Designing a nanobody against an ArsR family regulator

The target is an ArsR family transcriptional regulator from Agrobacterium.

Target sequence: MVVVENNLKLQVEASARLLSIMSNSSRIHVLRLLTQREWDVNSLAQHVNLSQSALSQHLKKMRDAKLVEWRQQAQTRYYHCQSNAVLKILDAIADLPYVHHHGVSGADVSHRNTFPL

Starting nanobody sequence: QVQLVESGGGLVQAGGSLRLSCAVSGRILDIDALGWFRQAPGKEREFVAGIGVILGRTYVADSAKGRFTISRDNAKNSVYLQMDSLKPEDTALYYCAARDLFLGGRRTEPESYNYWGQGTQVTVSS

Here is the predicted structure of the unmutated complex.
């Protein structure tokens, strides 16, 4: 009884913390990439168009929250994310109809609906 | 930016099988869905099968359930449509499609996809 209620409170707090960390466009993009494979900091920064210092700040925040980990091979650190919770959240939001507003890039709306044979 | 090239179409007898292939290149880590659509003469483009890149979940249209299987080979950056028990009504131009990360929308809707191949013809004779 009390143990069940304490576990629920811990789960709710952990879920809110996870969502708080993910509530940033750069961190969502970075997490999506880190769930697919390992990345060194330089390559990842280039892929997401961030400076290495800006990416390192995001990685630190996610690492402190235990969402990402790293390993070292020779002189290079490789980051990855093995969180099933992150994967499920990313998958759940991928199909939401309001994640991307079509009117913001009018040309994109036209091309998506008029692509010919 | 992502490029898609379909292959594997052709002429087949009813009851036969074909395997369509789609080679995916470019910034393939920036997509979150892949799908197969088809368009028969005089008809609208319709969803056939799709696969989510994040969890690998597959979706198959009711008309193709039990007959068609979608799969992905990450090593070859390819997606496949295995089509078994083909019927004349499966005759169509088949397209591979991909969706950028976070564009959203329903996986069965063509407007949710922003990259398209040129298509491969499948013709099923009686």

All structures and binding changes here come from a computational model assessing predicted interfaces, and none is measured.

Is a binder with arginine 27 to valine, aspartate 32 to tyrosine, leucine 103 to phenylalanine and glycine 105 to tyrosine going to bind the target worse? Yes, it is predicted to bind far worse. In the starting design, Arg27 hydrogen bonds to the backbone of target His47, and Gly105 pairs its backbone with those of target Asp95 and Leu96. Valine cannot replace arginine's bond, and tyrosine may crowd the backbone pairing, but the mutant has no reliable placement to confirm this.

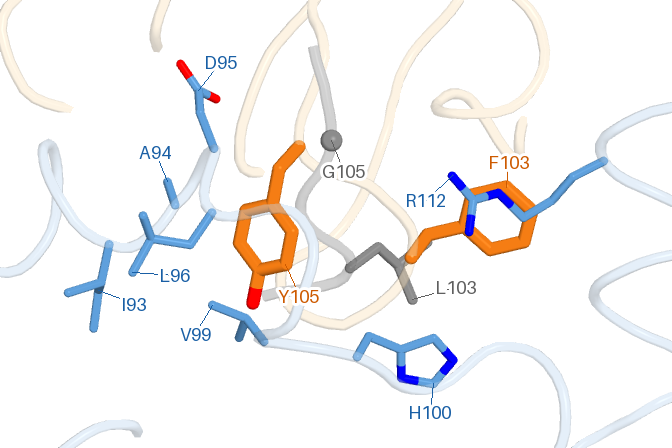
Glycine 105 to tyrosine and leucine 103 to phenylalanine, laid onto the earlier pose, with old side chains gray, new ones orange and target residues, including Asp95, Leu96 and Arg112, blue. Throughout, dashed lines are the polar contacts of just the one model drawn; the discussion ignores those that don't recur across predictions.

Could arginine 27 to lysine and arginine 106 to tyrosine give the binder a tighter hold? No, the modelled hold is looser than the starting design's. Binder Arg106 only grazes target Asp95, and the mutant's contacts are uncertain. Lysine may fall short of target His47, or the positive charge near Asp95 may be missed.

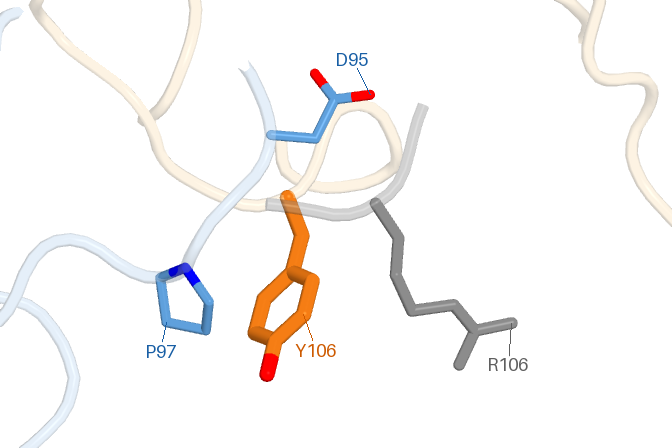
Arginine 106 to tyrosine, with target Asp95 and Pro97.

Does changing isoleucine 31 to leucine and leucine 55 to tyrosine improve binding? No, it makes predicted binding worse. Binder Ile31 hydrogen bonds to target Arg32 through its backbone, as leucine could in principle, while Leu55 rests against target Asp91. The larger tyrosine ring is a plausible culprit, though the mutant cannot be placed with confidence.

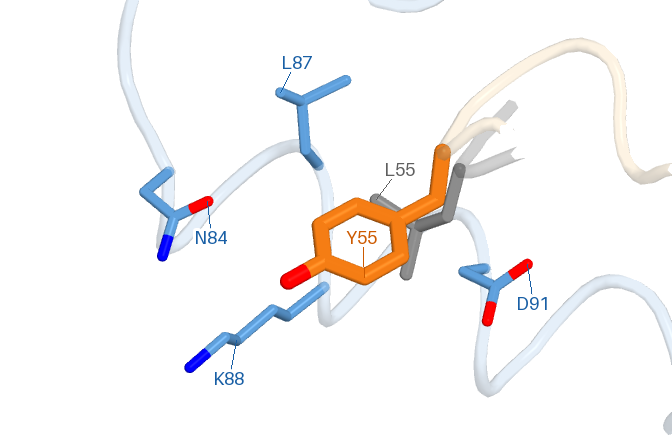
Leucine 55 to tyrosine, with target Leu87, Lys88 and Asp91.

Does tyrosine 113 to leucine represent an improvement? No, a computed regression. Binder Tyr113 has no consistent contact with the target and the mutant's pose is unresolved, so contacts do not explain the loss. Perhaps the ring supports the shape of CDR3, the nanobody's third binding loop.

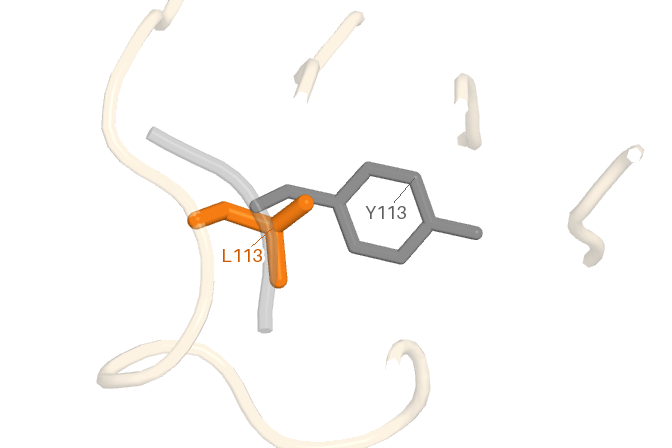
Tyrosine 113 to leucine, with no target residue near enough to draw.

How does a mutant with leucine 29 to aspartate, leucine 101 to arginine, arginine 107 to valine and tyrosine 113 to phenylalanine fare against the running best? It is predicted to fare far worse. In the starting design, Leu29 lies against target Trp39, Leu101 lies against target Arg32, and Arg107 forms a salt bridge with target Asp95. No dependable pose emerges, but placing a positive charge beside Arg32 and removing one from beside Asp95 could both be costly.

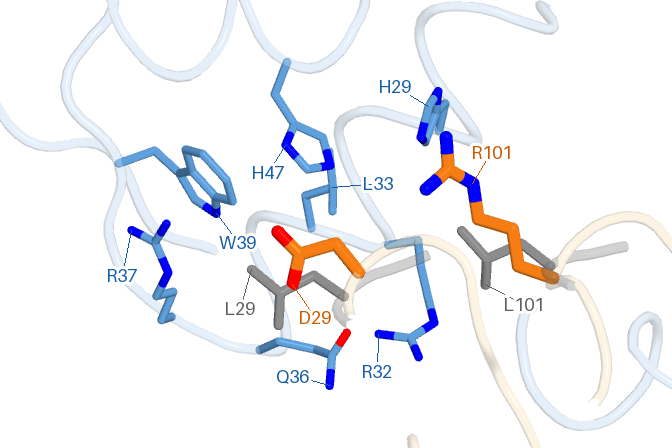
Leucine 29 to aspartate and leucine 101 to arginine, laid onto the earlier pose, with target Arg32, Arg37 and Trp39.

Is a mutant with isoleucine 31 to leucine, leucine 55 to tyrosine, arginine 57 to valine and leucine 101 to threonine going to bind worse? Yes, far worse by prediction, so the starting design is still the running best. On top of a pair that has already lost, it removes the salt bridge from binder Arg57 to target Asp91 and shrinks the side chain against target Arg32. Either may deepen the loss, although the new contacts are unknown.

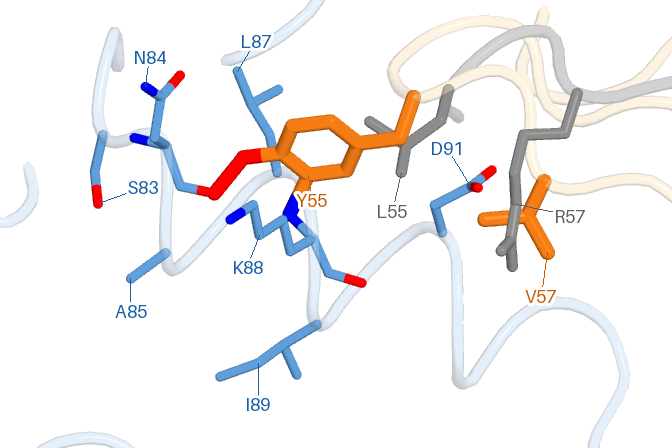
Leucine 55 to tyrosine and arginine 57 to valine, with target Leu87, Lys88 and Asp91.

Could leucine 29 to aspartate and isoleucine 54 to leucine tighten the hold? Yes, the modelled hold is tighter, and both mutations enter the running best. Binder Asp29 keeps the contact with target Trp39 and adds a salt bridge to target Arg37. Leu54 still meets target Arg32, Leu90 and Asp91, and now reaches Gln36 and Leu87. Elsewhere, binder Arg99 loses its salt bridge to target Asp95. The new charge pair is an appealing explanation, but the two mutations arrive together.

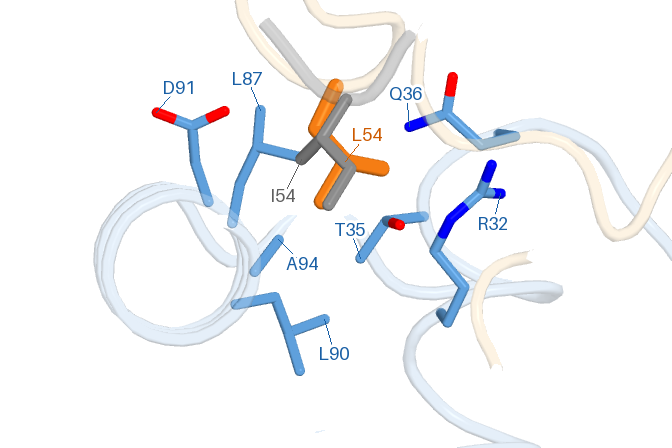
Isoleucine 54 to leucine, with target Arg32, Gln36, Leu87, Leu90 and Asp91.

Does changing leucine 54 to isoleucine and leucine 103 to glutamate improve binding? No, the prediction is roughly neutral, and neither is kept. Binder Ile54 gives up target Gln36 but retains its other neighbours, while Glu103 brushes target Val99 and His101, where leucine had no regular partner. The pose shifts, restoring binder Arg99's salt bridge but breaking the hydrogen bond from binder Asp30 to target His29, so gains and losses may cancel.

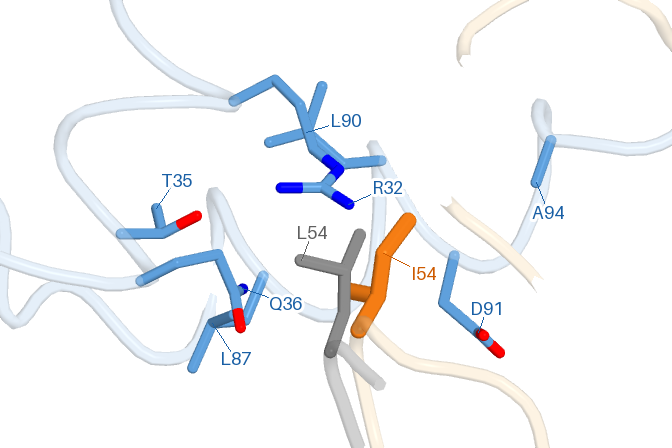
Leucine 54 to isoleucine, with target Arg32, Gln36, Leu87 and Leu90.

Do leucine 54 to glycine, leucine 55 to glutamine, tyrosine 59 to serine and phenylalanine 102 to alanine represent an improvement? No, a large predicted regression. In the running best, the two leucines cover the target helix around Leu87 and Asp91, Tyr59 skims target Asp95, and Phe102 leans on target His29. The mutant has no trustworthy pose, perhaps because so much nonpolar surface disappears at once.

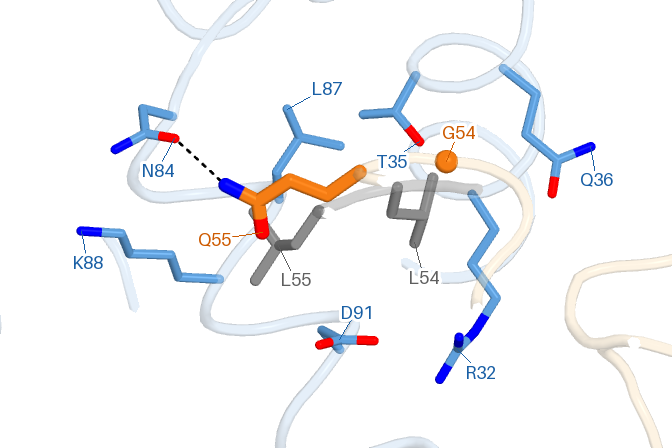
Leucine 54 to glycine and leucine 55 to glutamine, with target Arg32, Leu87 and Asp91.

How does the binder fare with aspartate 29 to serine and aspartate 30 to asparagine? It fares far worse in the model. Asp29 pairs with target Arg37, and Asp30 hydrogen bonds to target His29 and His47. The mutant's contacts cannot be assigned, but both replacements are polar and uncharged, which suggests that this patch favors negative charge at one or both positions.

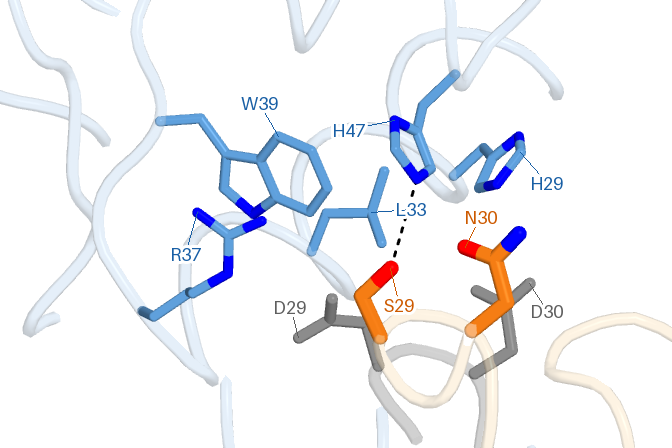
Aspartate 29 to serine and aspartate 30 to asparagine, with target His29, Arg37 and His47.

Is the leucine 54 to alanine mutant going to bind worse? No, it is expected to bind about equally, and Leu54 stays. Alanine keeps target Asp91 but loses the rest of leucine's packing. Meanwhile, binder Val53 settles against target Gln36 and binder Arg107 gains a salt bridge to target Asp95, which may compensate. A residue with many neighbours is not necessarily indispensable.

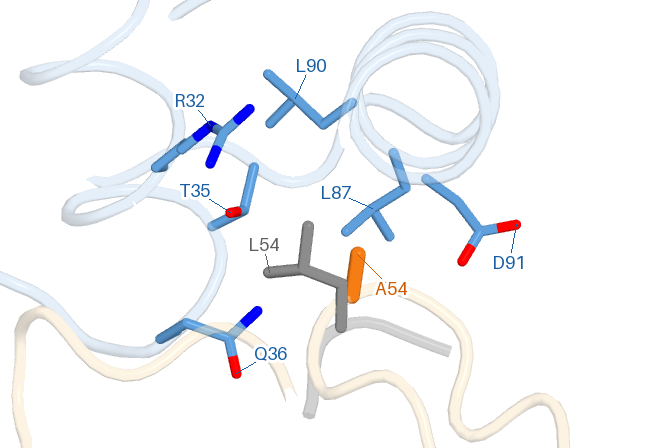
Leucine 54 to alanine, with target Gln36, Leu87, Leu90 and Asp91.

Could arginine 27 to leucine give a tighter hold? No, the computed hold stays similar, and Arg27 remains. Binder Arg27 both touches and hydrogen bonds to target His47, whereas leucine finds no lasting contact. Those bonds apparently add little in this design, perhaps because water satisfies the same groups nearly as well.

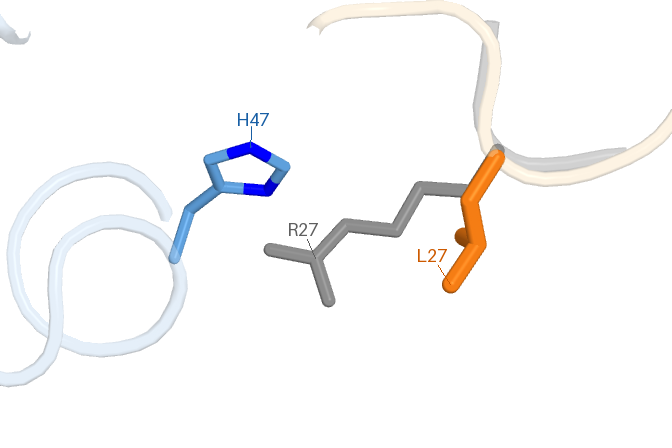
Arginine 27 to leucine, with target His47.

Does changing isoleucine 31 to tyrosine and leucine 103 to isoleucine improve binding? No, it is modelled as roughly neutral, and the running best stands. Binder Tyr31 preserves the backbone hydrogen bond to target Arg32, and Ile103 gains only a glancing contact with target Ala94. In a shifted pose, binder Asp29 loses target Arg37 and Trp39, and binder Asp30 its bond to target His29. New packing of binder Tyr59 against target Asp95 may partly offset this.

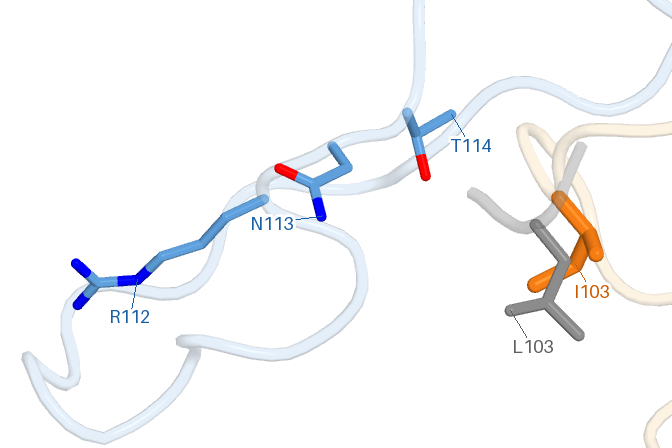
Leucine 103 to isoleucine, with target Arg112, Asn113 and Thr114.

Do leucine 54 to isoleucine, arginine 57 to lysine, leucine 101 to isoleucine and leucine 103 to glutamate represent an improvement? Yes, a predicted improvement, and all four are carried forward. Binder Glu103 forms a salt bridge with target Arg112, engaging a previously idle position. Ile101 keeps target His29 and Arg32, Ile54 lets go of target Gln36, and Lys57 only just reaches target Asp91, losing arginine's salt bridge. Since the mutations at 54 and 103 were neutral as a pair, the gain seems to need Lys57, Ile101 or both, possibly to position the glutamate.

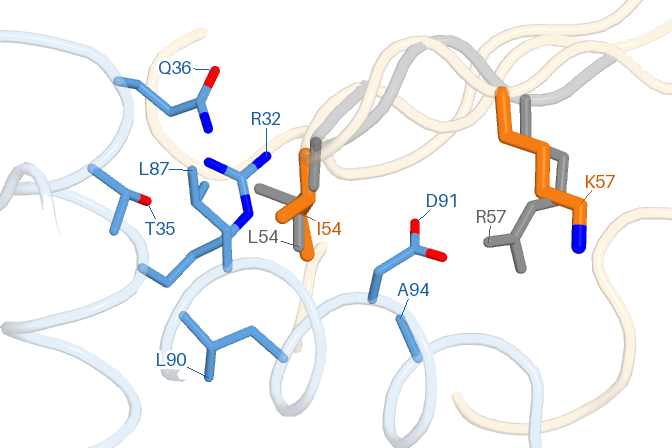
Leucine 54 to isoleucine and arginine 57 to lysine, with target Arg32, Leu87, Leu90 and Asp91.

How does a mutant with isoleucine 31 to tyrosine and isoleucine 54 to glutamine compare with this running best? It is predicted to fare far worse. Binder Gln54 meets target Gln36 and Leu87 but abandons Arg32, Leu90 and Asp91. The pose moves, the backbone bond from position 31 switches from target Arg32 to Gln36, and binder Arg27 ends up near the like charge of target Arg37. Tyr31 was tolerated in an earlier combination, so suspicion falls on putting a polar amide beside the target's leucines.

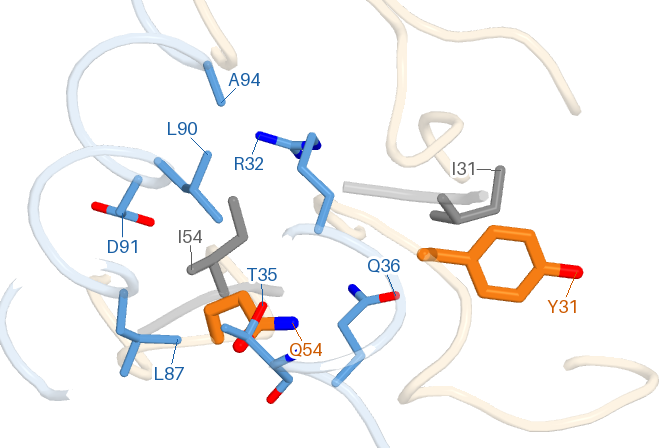
Isoleucine 54 to glutamine and isoleucine 31 to tyrosine, with target Arg32, Gln36 and Leu87.

Is the leucine 55 to phenylalanine mutant going to bind worse? Yes, its computed binding is far worse. Binder Leu55 sits against target Leu87 and Asp91, and phenylalanine keeps these and adds Lys88, so the contacts alone do not account for the loss. A rigid ring may fit poorly against this helix, which would agree with the losses of the Tyr55 mutants.

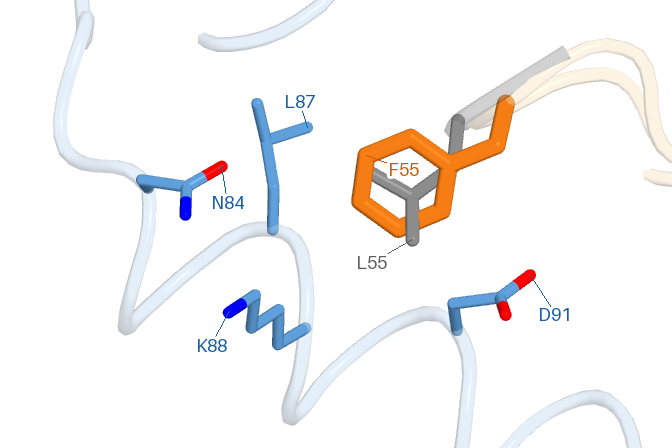
Leucine 55 to phenylalanine, with target Leu87, Lys88 and Asp91.

Could arginine 99 to lysine give the binder a tighter hold? Yes, a tighter hold is predicted, and Lys99 joins the running best. Lysine makes the same hydrogen bond to the backbone of target Ala94. The gains appear elsewhere: binder Asp32 and Val53 come to rest against target Arg32 and Gln36 respectively, and binder Arg106 forms a backbone hydrogen bond with target Leu96. The slimmer side chain may let the surrounding loops settle closer.

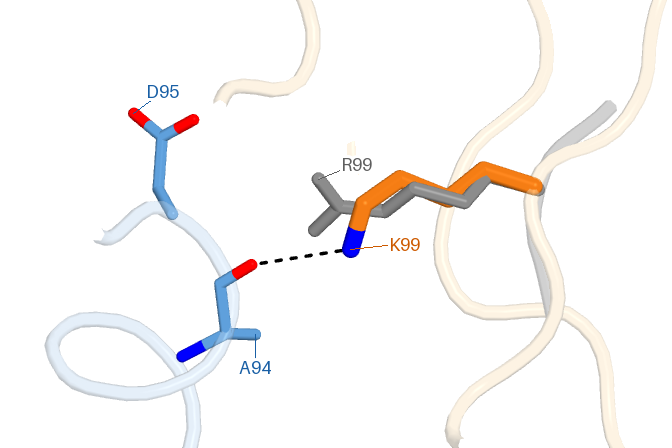
Arginine 99 to lysine, with target Ala94 and Asp95.

Does changing tyrosine 59 to phenylalanine, isoleucine 101 to threonine, glutamate 103 to serine and arginine 106 to histidine improve binding? No, it makes predicted binding far worse. Binder Phe59 skims target Asp95 just as tyrosine does, but Thr101 loses target His29 and Ser103 loses target Arg112. His106 lies against target Asp95, giving up the backbone bond to Leu96 and the contact with Pro97. These CDR3 losses probably outweigh gains such as a salt bridge from binder Lys57 to target Asp91, though no one mutation can be blamed.

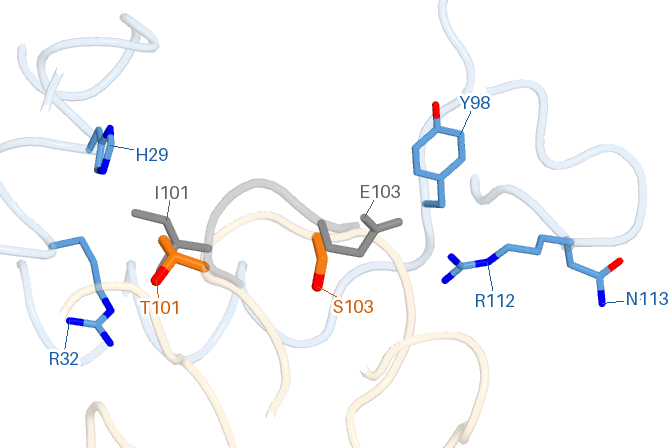
Glutamate 103 to serine and isoleucine 101 to threonine, with target His29, Arg32 and Arg112.

The overall best design carries leucine 29 to aspartate, arginine 57 to lysine, arginine 99 to lysine, leucine 101 to isoleucine and leucine 103 to glutamate, with position 54 back at its original isoleucine. Its interface is modelled with confidence, and it is predicted to bind far better than the starting design.

Final nanobody sequence: QVQLVESGGGLVQAGGSLRLSCAVSGRIDDIDALGWFRQAPGKEREFVAGIGVILGKTYVADSAKGRFTISRDNAKNSVYLQMDSLKPEDTALYYCAAKDIFEGGRRTEPESYNYWGQGTQVTVSS

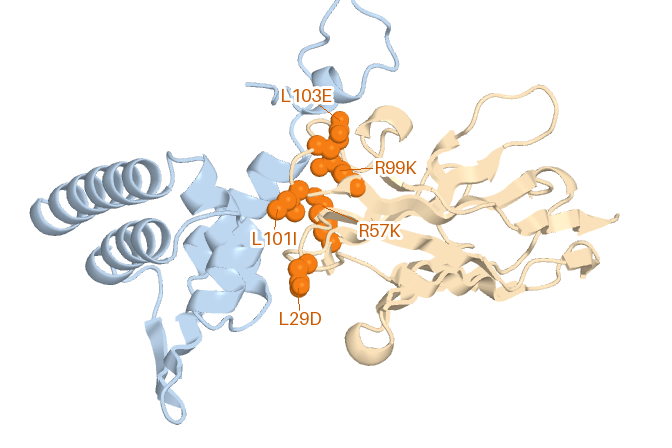
The whole final complex, with the target pale blue, the binder pale orange and side chains that differ from the start as orange spheres.

What, then, does this target want from a binder? The predictions favor acidic residues at binder positions 29 and 30, facing target Arg37, His29 and His47, and the best design also pairs its Asp32 with target Arg32. They favor aliphatic side chains against the target helix bearing Leu87, Leu90 and Asp91: isoleucine, leucine or even alanine at binder position 54, and leucine at 55.

In CDR3, they favor lysine over arginine at 99, by target Ala94. The best combination also has hydrophobic residues at 101 and 102 by target His29, glutamate at 103 by target Arg112, the backbones of Gly105 and Arg106 bonded to target Leu96, and Arg107 engaging target Asp91 and Asp95.

The clearest things to avoid in the binder are phenylalanine at 55 and leucine at 113, each of which weakens predicted binding alone. With less certainty, because they appear only in combinations, the predictions also disfavor glutamine at 54, polar or positive side chains at 101, a bulky residue at 105, and removing the charge from both 29 and 30.